# Mutating a minibinder against MotB

The target is the flagellar motor protein MotB from Bacteroidota.

Target sequence: MQDTKLLFFFFLTGSMFTLQAQKMNAPSSQADKPIDIIKVYEMVVAEGYESSQIFETLATENFYLSNFEEAKKWFEKLFALNPNPEPLAYYRYAKSLEALKDLEKANQYLALYNSKLNK

Starting binder: MTLDETVAEVARKHSDRVDRIDAATARQRVRQLDEKGALDDEANFARNMSVFPPEFVRDLFRAIRAR

Folding the sequences together gives this model.
Amino acid sequence: MQDTKLLFFFFLTGSMFTLQAQKMNAPSSQADKPIDIIKVYEMVVAEGYESSQIFETLATENFYLSNFEEAKKWFEKLFALNPNPEPLAYYRYAKSLEALKDLEKANQYLALYNSKLNK
Amino acid sequence: MTLDETVAEVARKHSDRVDRIDAATARQRVRQLDEKGALDDEANFARNMSVFPPEFVRDLFRAIRAR
């Protein structure tokens, strides 16, 4: 007879006795309240500030979060403002396009990125 | 003095290292920390403001505490 309820009960009871001094799993590591960096810079842009550094930051942060539609938007704003961005911006833009299934444009920007590596 | 005005005042004192976009960015970060009830923890403030020059961050925290 396989009794999964009895097995869970024994593990749970044993763990509770050995962990009673550890206090009710209240996390003491909840002290940090991290900033939403994307929201910060979106609000700065909404106030009328435009800079290639802000657009690059918004694009890169969204890229690392796999928010590829948003990353694409901010890279395009970056390129409109700064026609000679850091080469990694072209690479990340291309990878964002690839994730969005725009493969022809992605390949164009990968080629552009590769052309910048030797400069 | 409001929180925004405090940020603006300290940013003006550090204008050689904190430009207008940096000041606007700092204001928004401080507003988020205020919304989260997190302006009273110096270590958390410094971590969330580490992109700015350390002297500016220290003076800003002190000015926020003094208001």
């Amino acid at each position: 007879m396989q009794d999964t309820k009895l097995l869970f009960f024994f593990f749970l009871t044993g763990s509770m006795f050995t962990l009673q001094a550890q206090k009710m799993n209240a996390p003491s590591s909840q002290a940090d309240k991290p900033i939403d960096i994307i929201k910060v810079y979106e609000m700065v842009v909404a106030e009328g500030y435009e800079s290639s550094q802000i657009f690059e930051t918004l694009a890169t942060e969204n890229f690392y979060l796999s928010n590829f539609e948003e990353a694409k938007k901010w890279f395009e704003k970056l390129f409109a403002l700064n026609p000679n961005p850091e080469p990694l911006a072209y690479y990340r833009y291309a990878k964002s396009l690839e994730a969005l299934k725009d493969l022809e444009k992605a390949n164009q920007y990968l080629a552009l990125y590769n052309s910048k590596l030797n400069k | 003095m409001t929180l925004d005005e405090t940020v603006a005042e300290v940013a003006r004192k550090h204008s050689d290292r904190v430009d207008r976009i940096d000041a606007a960015t700092a204001r928004q970060r401080v507003r988020q920390l205020d919304e989260k009830g997190a302006l009273d923890d110096e270590a958390n403030f410094a971590r969330n403001m580490s992109v700015f020059p350390p002297e500016f961050v220290r003076d800003l925290f002190r000015a926020i505490r003094a208001r």

All structures and binding outcomes here come from computational prediction, not from measurement.

## Design 1: A24->P and R47->Y

What do A24->P in binder helix 2 and R47->Y in helix 3 do?

Result: Predicted affinity falls. A24 lies against target Y49, while R47 only grazes target D32. The mutant cannot be placed reliably. Proline may disrupt the helix, but neither mutation is tested alone.

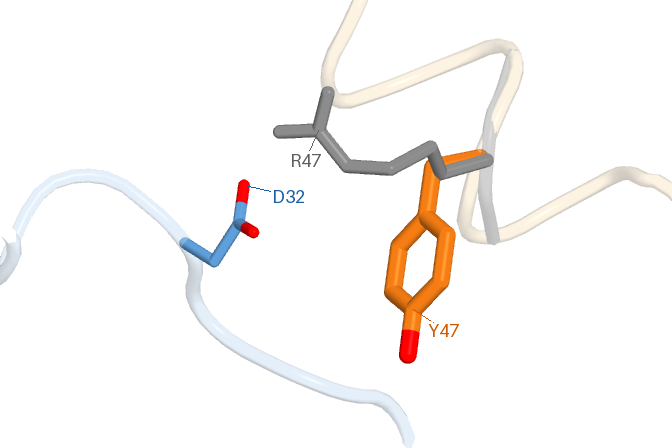
R47->Y near target D32, overlaid on the earlier pose, with the old side chain gray, the new orange and the target blue. These views use one predicted model apiece and draw its polar contacts as dashes; some don't hold up in repeat predictions, and the text doesn't count them.

## Design 2: T25->S

Can serine replace threonine in helix 2?

Result: Predicted binding is weaker. T25 rests on target Y41, and removing its methyl group leaves the binding position uncertain. That small nonpolar contact may matter in the starting design.

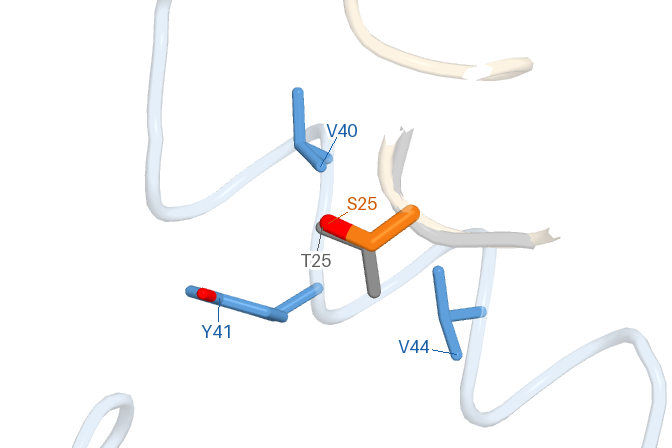
T25->S overlaid near target V40, Y41 and V44.

## Design 3: R31->N

What follows from a shorter, neutral residue at this helix 2 position?

Result: The design is less likely to bind, by the model. R31 only brushes target E47, yet no dependable complex emerges without it. Lost charge attraction or asparagine's poor helix propensity could be responsible.

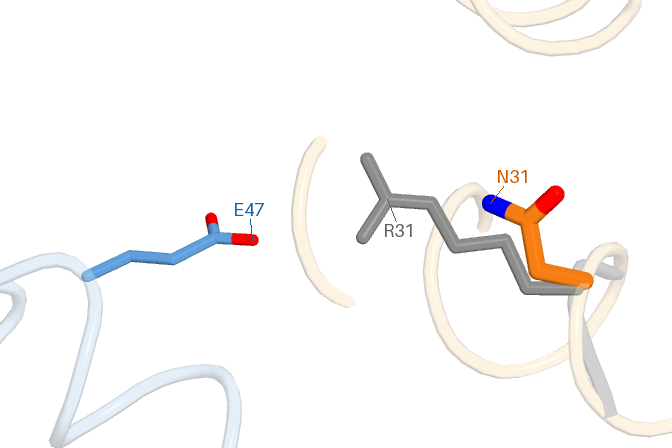
R31->N overlaid near target E47.

## Design 4: I21->V and K36->I

How do these two helix 2 mutations fare together?

Result: Predicted affinity drops, and the placement is unclear. I21 contacts target Y49 and I54, whereas K36 skims target K33 and P34. Valine shortens a hydrophobic contact, though either mutation could be the cause.

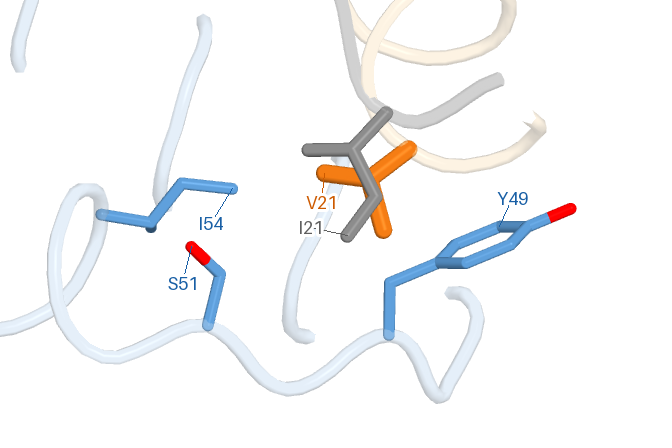
I21->V beside target Y49, S51 and I54.

## Design 5: Q28->V

Does valine suit the middle of helix 2?

Result: This design is expected to be a weaker binder, with no well-defined pose. Q28 lies on target V40 and M43 and hydrogen-bonds to target E47. Valine cannot make that bond and probably reaches less of the surface.

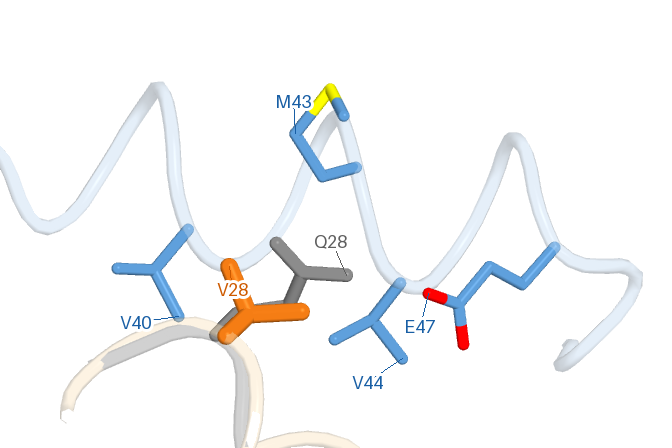
Q28->V overlaid near target V40, M43, V44 and E47.

## Design 6: Q32->E

What happens when this helix 2 amide becomes an acid?

Result: Predicted binding weakens, and the model finds no clear arrangement. Q32 touches target I35 and D36 and hydrogen-bonds to the D36 backbone. Glutamate lacks the amide's hydrogen-bond donor and may be repelled by the aspartate.

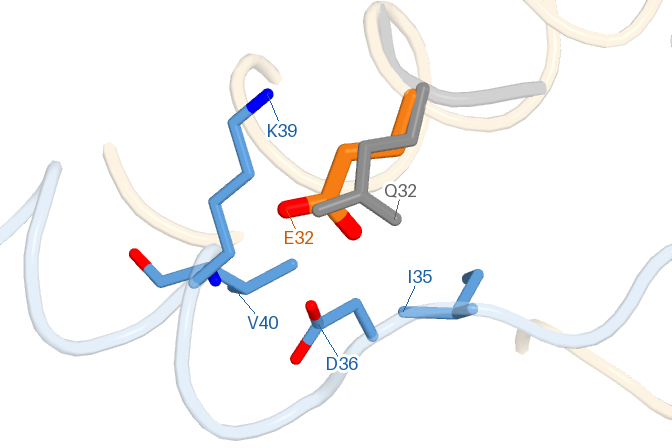
Q32->E overlaid near target I35, D36, K39 and V40.

## Design 7: L33->E

Can glutamate stand in for this helix 2 leucine?

Result: By the model, binding becomes less likely. L33 sits against target I35, and the mutant has no trustworthy placement. A charge is probably a poor partner for isoleucine.

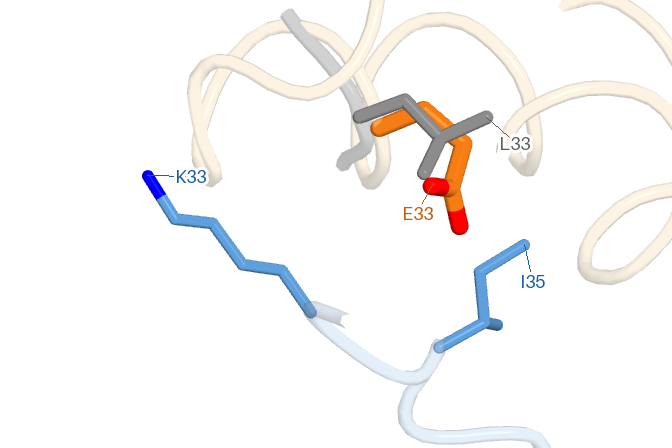
L33->E overlaid near target K33 and I35.

## Design 8: T25->A and K36->L

What do alanine and leucine do at these helix 2 sites?

Result: Predicted affinity falls, leaving the complex ill-defined. The mutations remove T25's contact with target Y41 and replace the lysine near target K33 and P34. This design alone cannot separate their effects.

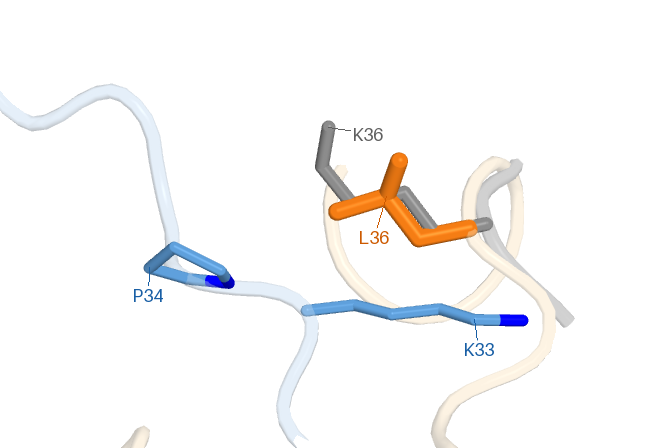
K36->L overlaid near target K33 and P34.

## Design 9: Q28->Y

How does an aromatic ring fare midway along helix 2?

Result: Predicted affinity rises, and this becomes the running best. Y28 retains glutamine's contacts with target V40 and M43 and its hydrogen bond to E47, while adding packing against V44 and E47. Unlike valine, tyrosine offers both a broad nonpolar face and a donor, which plausibly suits this partly hydrophobic, partly acidic patch.

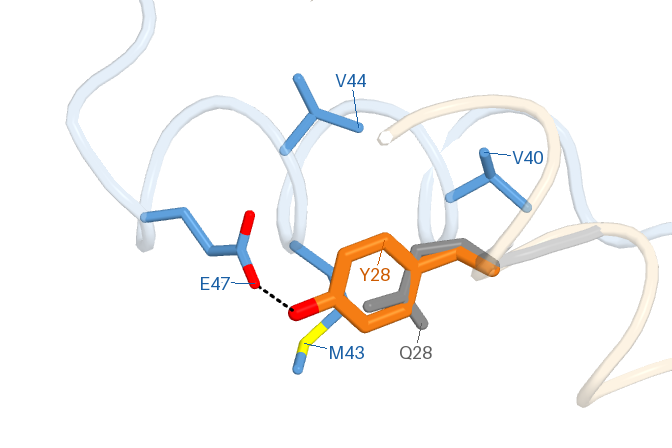
Q28->Y with target V40, M43, V44 and E47, the old binder overlaid on the new pose.

## Design 10: K36->L

What does leucine at the end of helix 2 do now that Y28 is present?

Result: Predicted binding is much stronger, so L36 joins the running best. Both lysine and leucine contact target K33, but new contacts appear nearby. Binder A38 meets K33, binder N44 hydrogen-bonds to its backbone, and binder R47 forms a salt bridge with target D32. Removing a positive charge beside K33 may let this target loop settle closer.

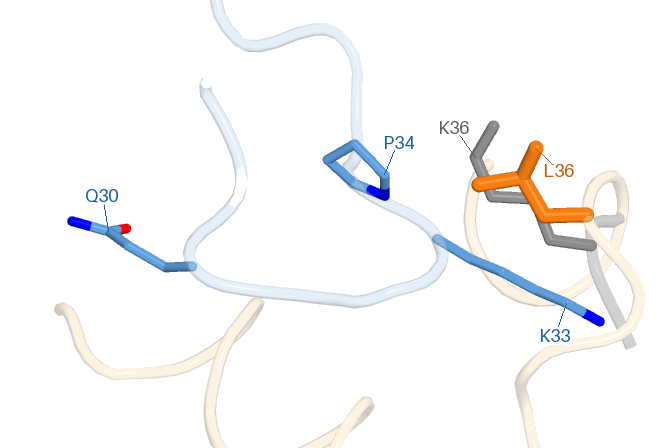
K36->L beside target Q30, K33 and P34.

## Design 11: A24->P and L33->K

How does helix 2 respond to proline and lysine together?

Result: Predicted affinity falls sharply, and no reliable pose remains. A24 faces target Y49, and L33 faces target I35. Proline may distort the helix, and lysine puts a charge at a hydrophobic contact; either could account for the loss.

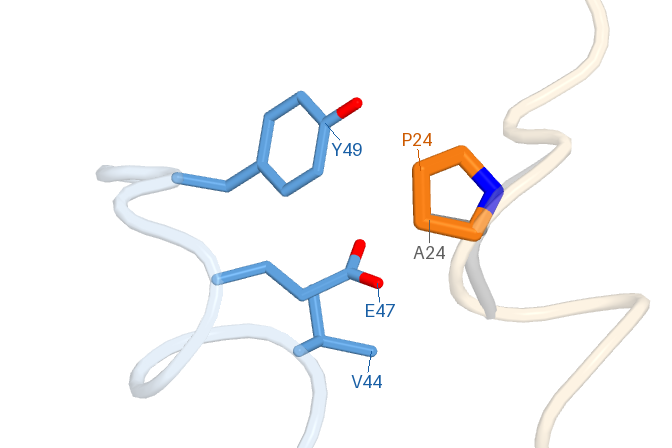
A24->P overlaid near target V44, E47 and Y49.

## Design 12: R12->E and T25->S

What does a charge reversal in helix 1 do alongside serine in helix 2?

Result: The design is expected to be a stronger binder, and both mutations enter the running best. Position 12 has no lasting target contact before or after. S25 trades threonine's packing on target Y41 for light contact with V40, Y41 and V44, while binder A24 gains target V44.

The smaller residue may allow a closer approach. However, T25->S alone lowers predicted affinity in the starting design, so the gain could depend on E12 or the earlier mutations.

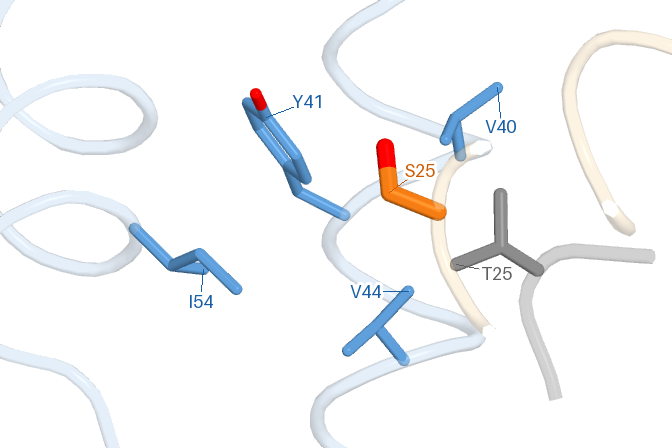
T25->S beside target V40, Y41, V44 and I54.

## Design 13: R29->Q

Can glutamine take over from this helix 2 arginine?

Result: The design is far less likely to bind, by the model. Q29 still touches target I35 and V40 but lacks arginine's hydrogen bond to Y41. Binder A38 and N44 also lose their hold on target K33, suggesting that the disturbance spreads.

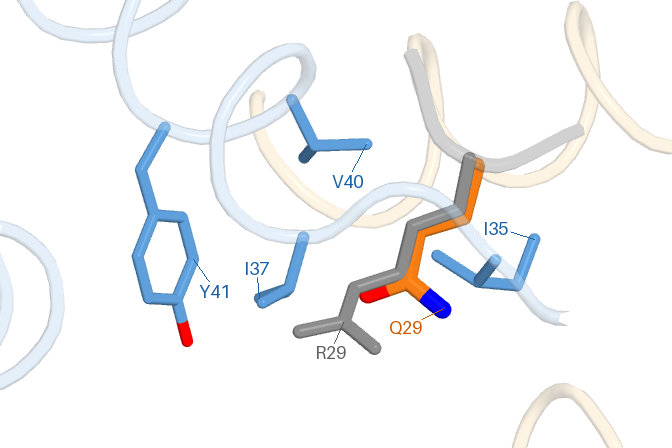
R29->Q beside target I35, I37, V40 and Y41.

## Design 14: M49->L

What does this hydrophobic swap in helix 3 do?

Result: Predicted affinity is essentially unchanged, and the running best stands. Neither side chain engages the target consistently. The backbone hydrogen bond from binder L36 to target K33 disappears at little apparent cost.

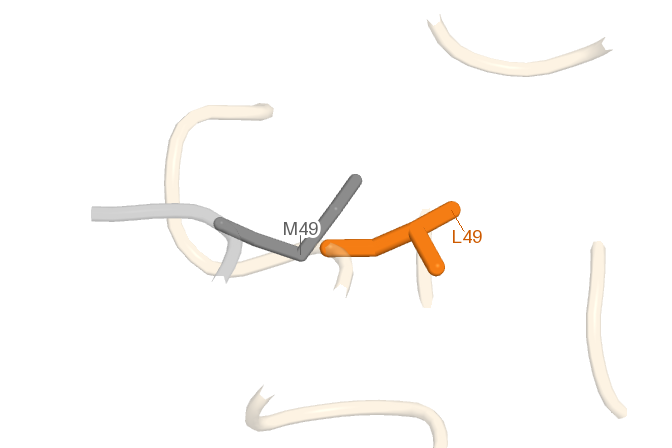
M49->L, with no target residue close enough to draw.

## Design 15: V51->I

What comes of enlarging this binder loop residue?

Result: Predicted binding stays about the same, so V51 remains. Valine has no regular target contact, and isoleucine only just reaches target Y41, apparently too lightly to matter.

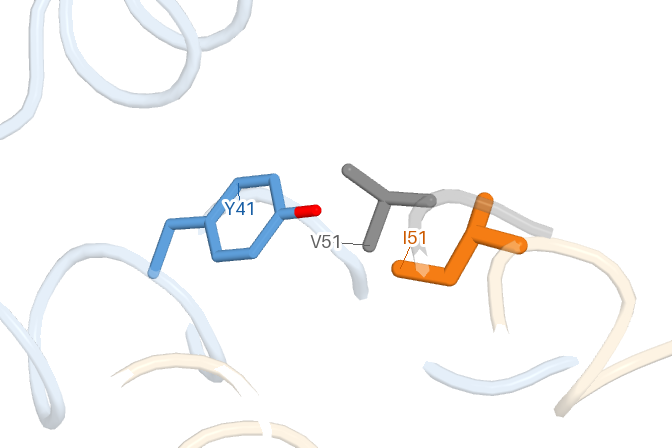
V51->I near target Y41.

## Design 16: R29->M and L33->A

How do these nonpolar replacements in helix 2 fare?

Result: The design is about as likely to bind, by the model, and is not carried forward. M29 keeps target I35 and V40 and packs against Y41 instead of hydrogen-bonding to it. A33 scarcely reaches I35. Binder A24 loses target V44, and L36 and N44 lose some contact with target K33.

The Y41 hydrogen bond therefore seems dispensable. Contact with that ring, which arginine and methionine make but glutamine misses, may matter more, although L33->A complicates the comparison.

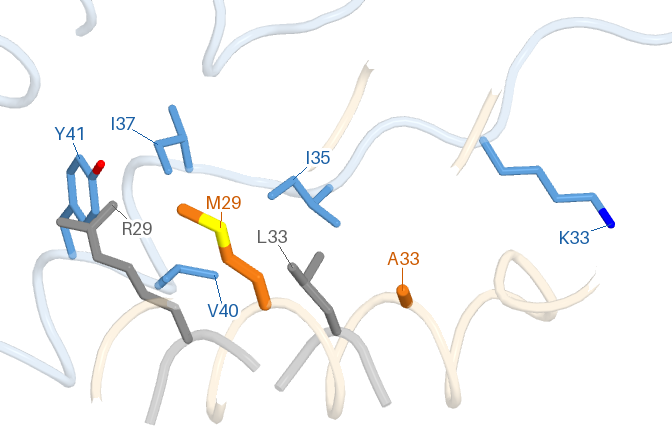
R29->M and L33->A beside target K33, I35, I37, V40 and Y41.

## Design 17: Y28->R

Can arginine replace the tyrosine in helix 2?

Result: Predicted binding is far weaker, with no credible placement. Arginine could in principle pair with target E47, but it probably cannot reproduce the ring's fit over V40, M43 and V44.

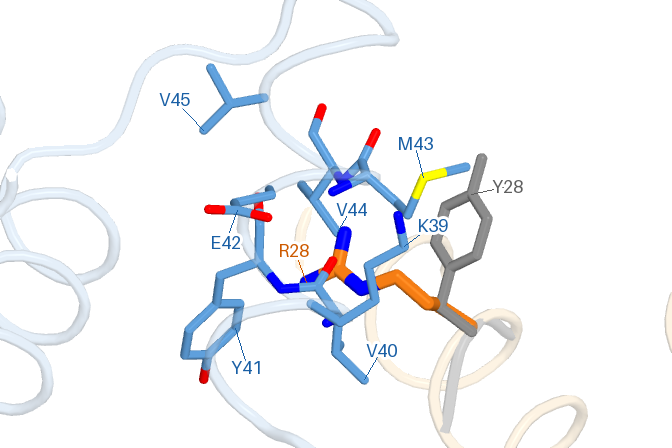
Y28->R overlaid near target V40, M43 and V44.

## Design 18: Y28->Q and L36->F

What happens with glutamine restored and phenylalanine at the end of helix 2?

Result: Predicted affinity drops steeply. The binder adopts a different pose, where Q28 hydrogen-bonds to target R92 instead of E47 and F36 lacks leucine's contact with target K33. Design 9 suggests that losing tyrosine contributes; phenylalanine's share is unknown.

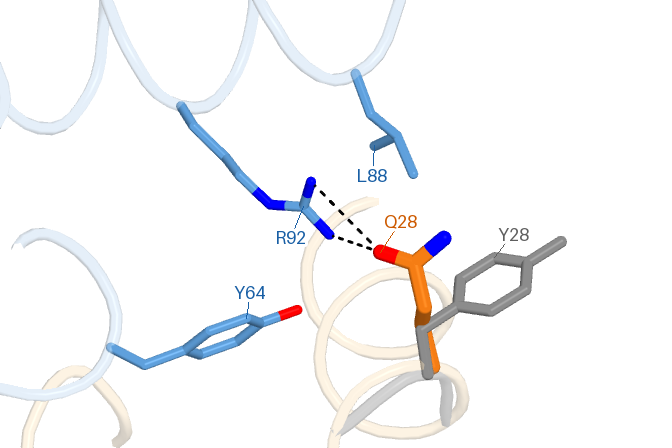
Y28->Q with target Y64, L88 and R92, the old binder overlaid on the new pose.

## Design 19: I21->L and A24->R

What do these mutations early in helix 2 do?

Result: A much weaker binder is expected, and its position is unresolved. I21 and A24 both contact target Y49, with A24 also against V44. Arginine may crowd that space, or leucine's different branching may fit poorly.

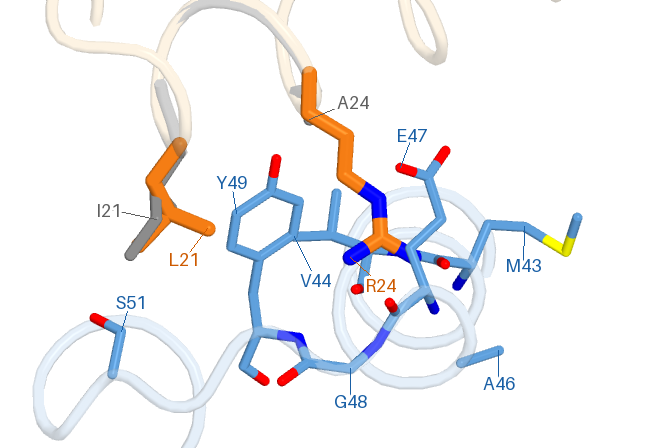
I21->L and A24->R overlaid near target V44, E47 and Y49.

## What this target wants from a binder

Design 12 is the best overall. It carries R12->E, T25->S, Q28->Y and K36->L, with a confidently modelled interface and much stronger predicted binding than the start.

Final binder: MTLDETVAEVAEKHSDRVDRIDAASARYRVRQLDELGALDDEANFARNMSVFPPEFVRDLFRAIRAR

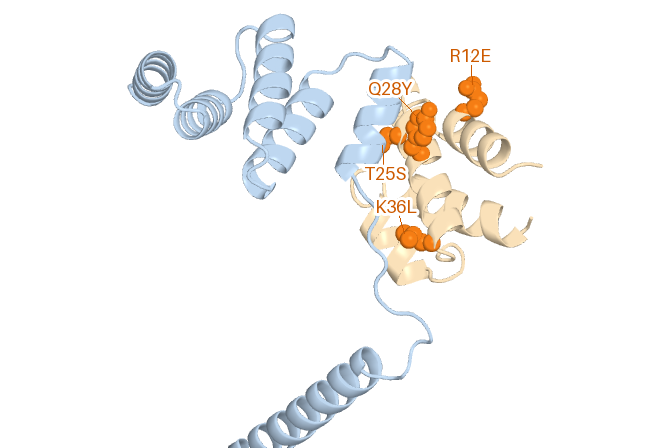
The final complex, with the target pale blue, the binder pale orange and the mutated side chains as orange spheres.

The predictions favor binder helix 2 as the main contact surface. Position 28 does best with tyrosine, covering target V40, M43 and V44 and hydrogen-bonding to E47, which also forms a salt bridge with binder R27. Binder R20, I21 and a small A24 meet target Y49. Serine at 25 is favored only in the later design, alongside E12.

Toward the target loop, the predictions favor a long side chain at binder 29 spanning target I35, V40 and Y41, a neutral amide at 32 for the D36 backbone, and a nonpolar residue at 33 beside I35. Leucine is preferred to lysine at 36, where binder A38, N44 and N48 help hold the target's K33 to I35 stretch.

The predictions disfavor valine or arginine at binder 28, glutamine at 29, asparagine at 31, and glutamate at 32 or 33. Proline or arginine at 24 and lysine at 33 are also suspect, though they appear only in paired mutations.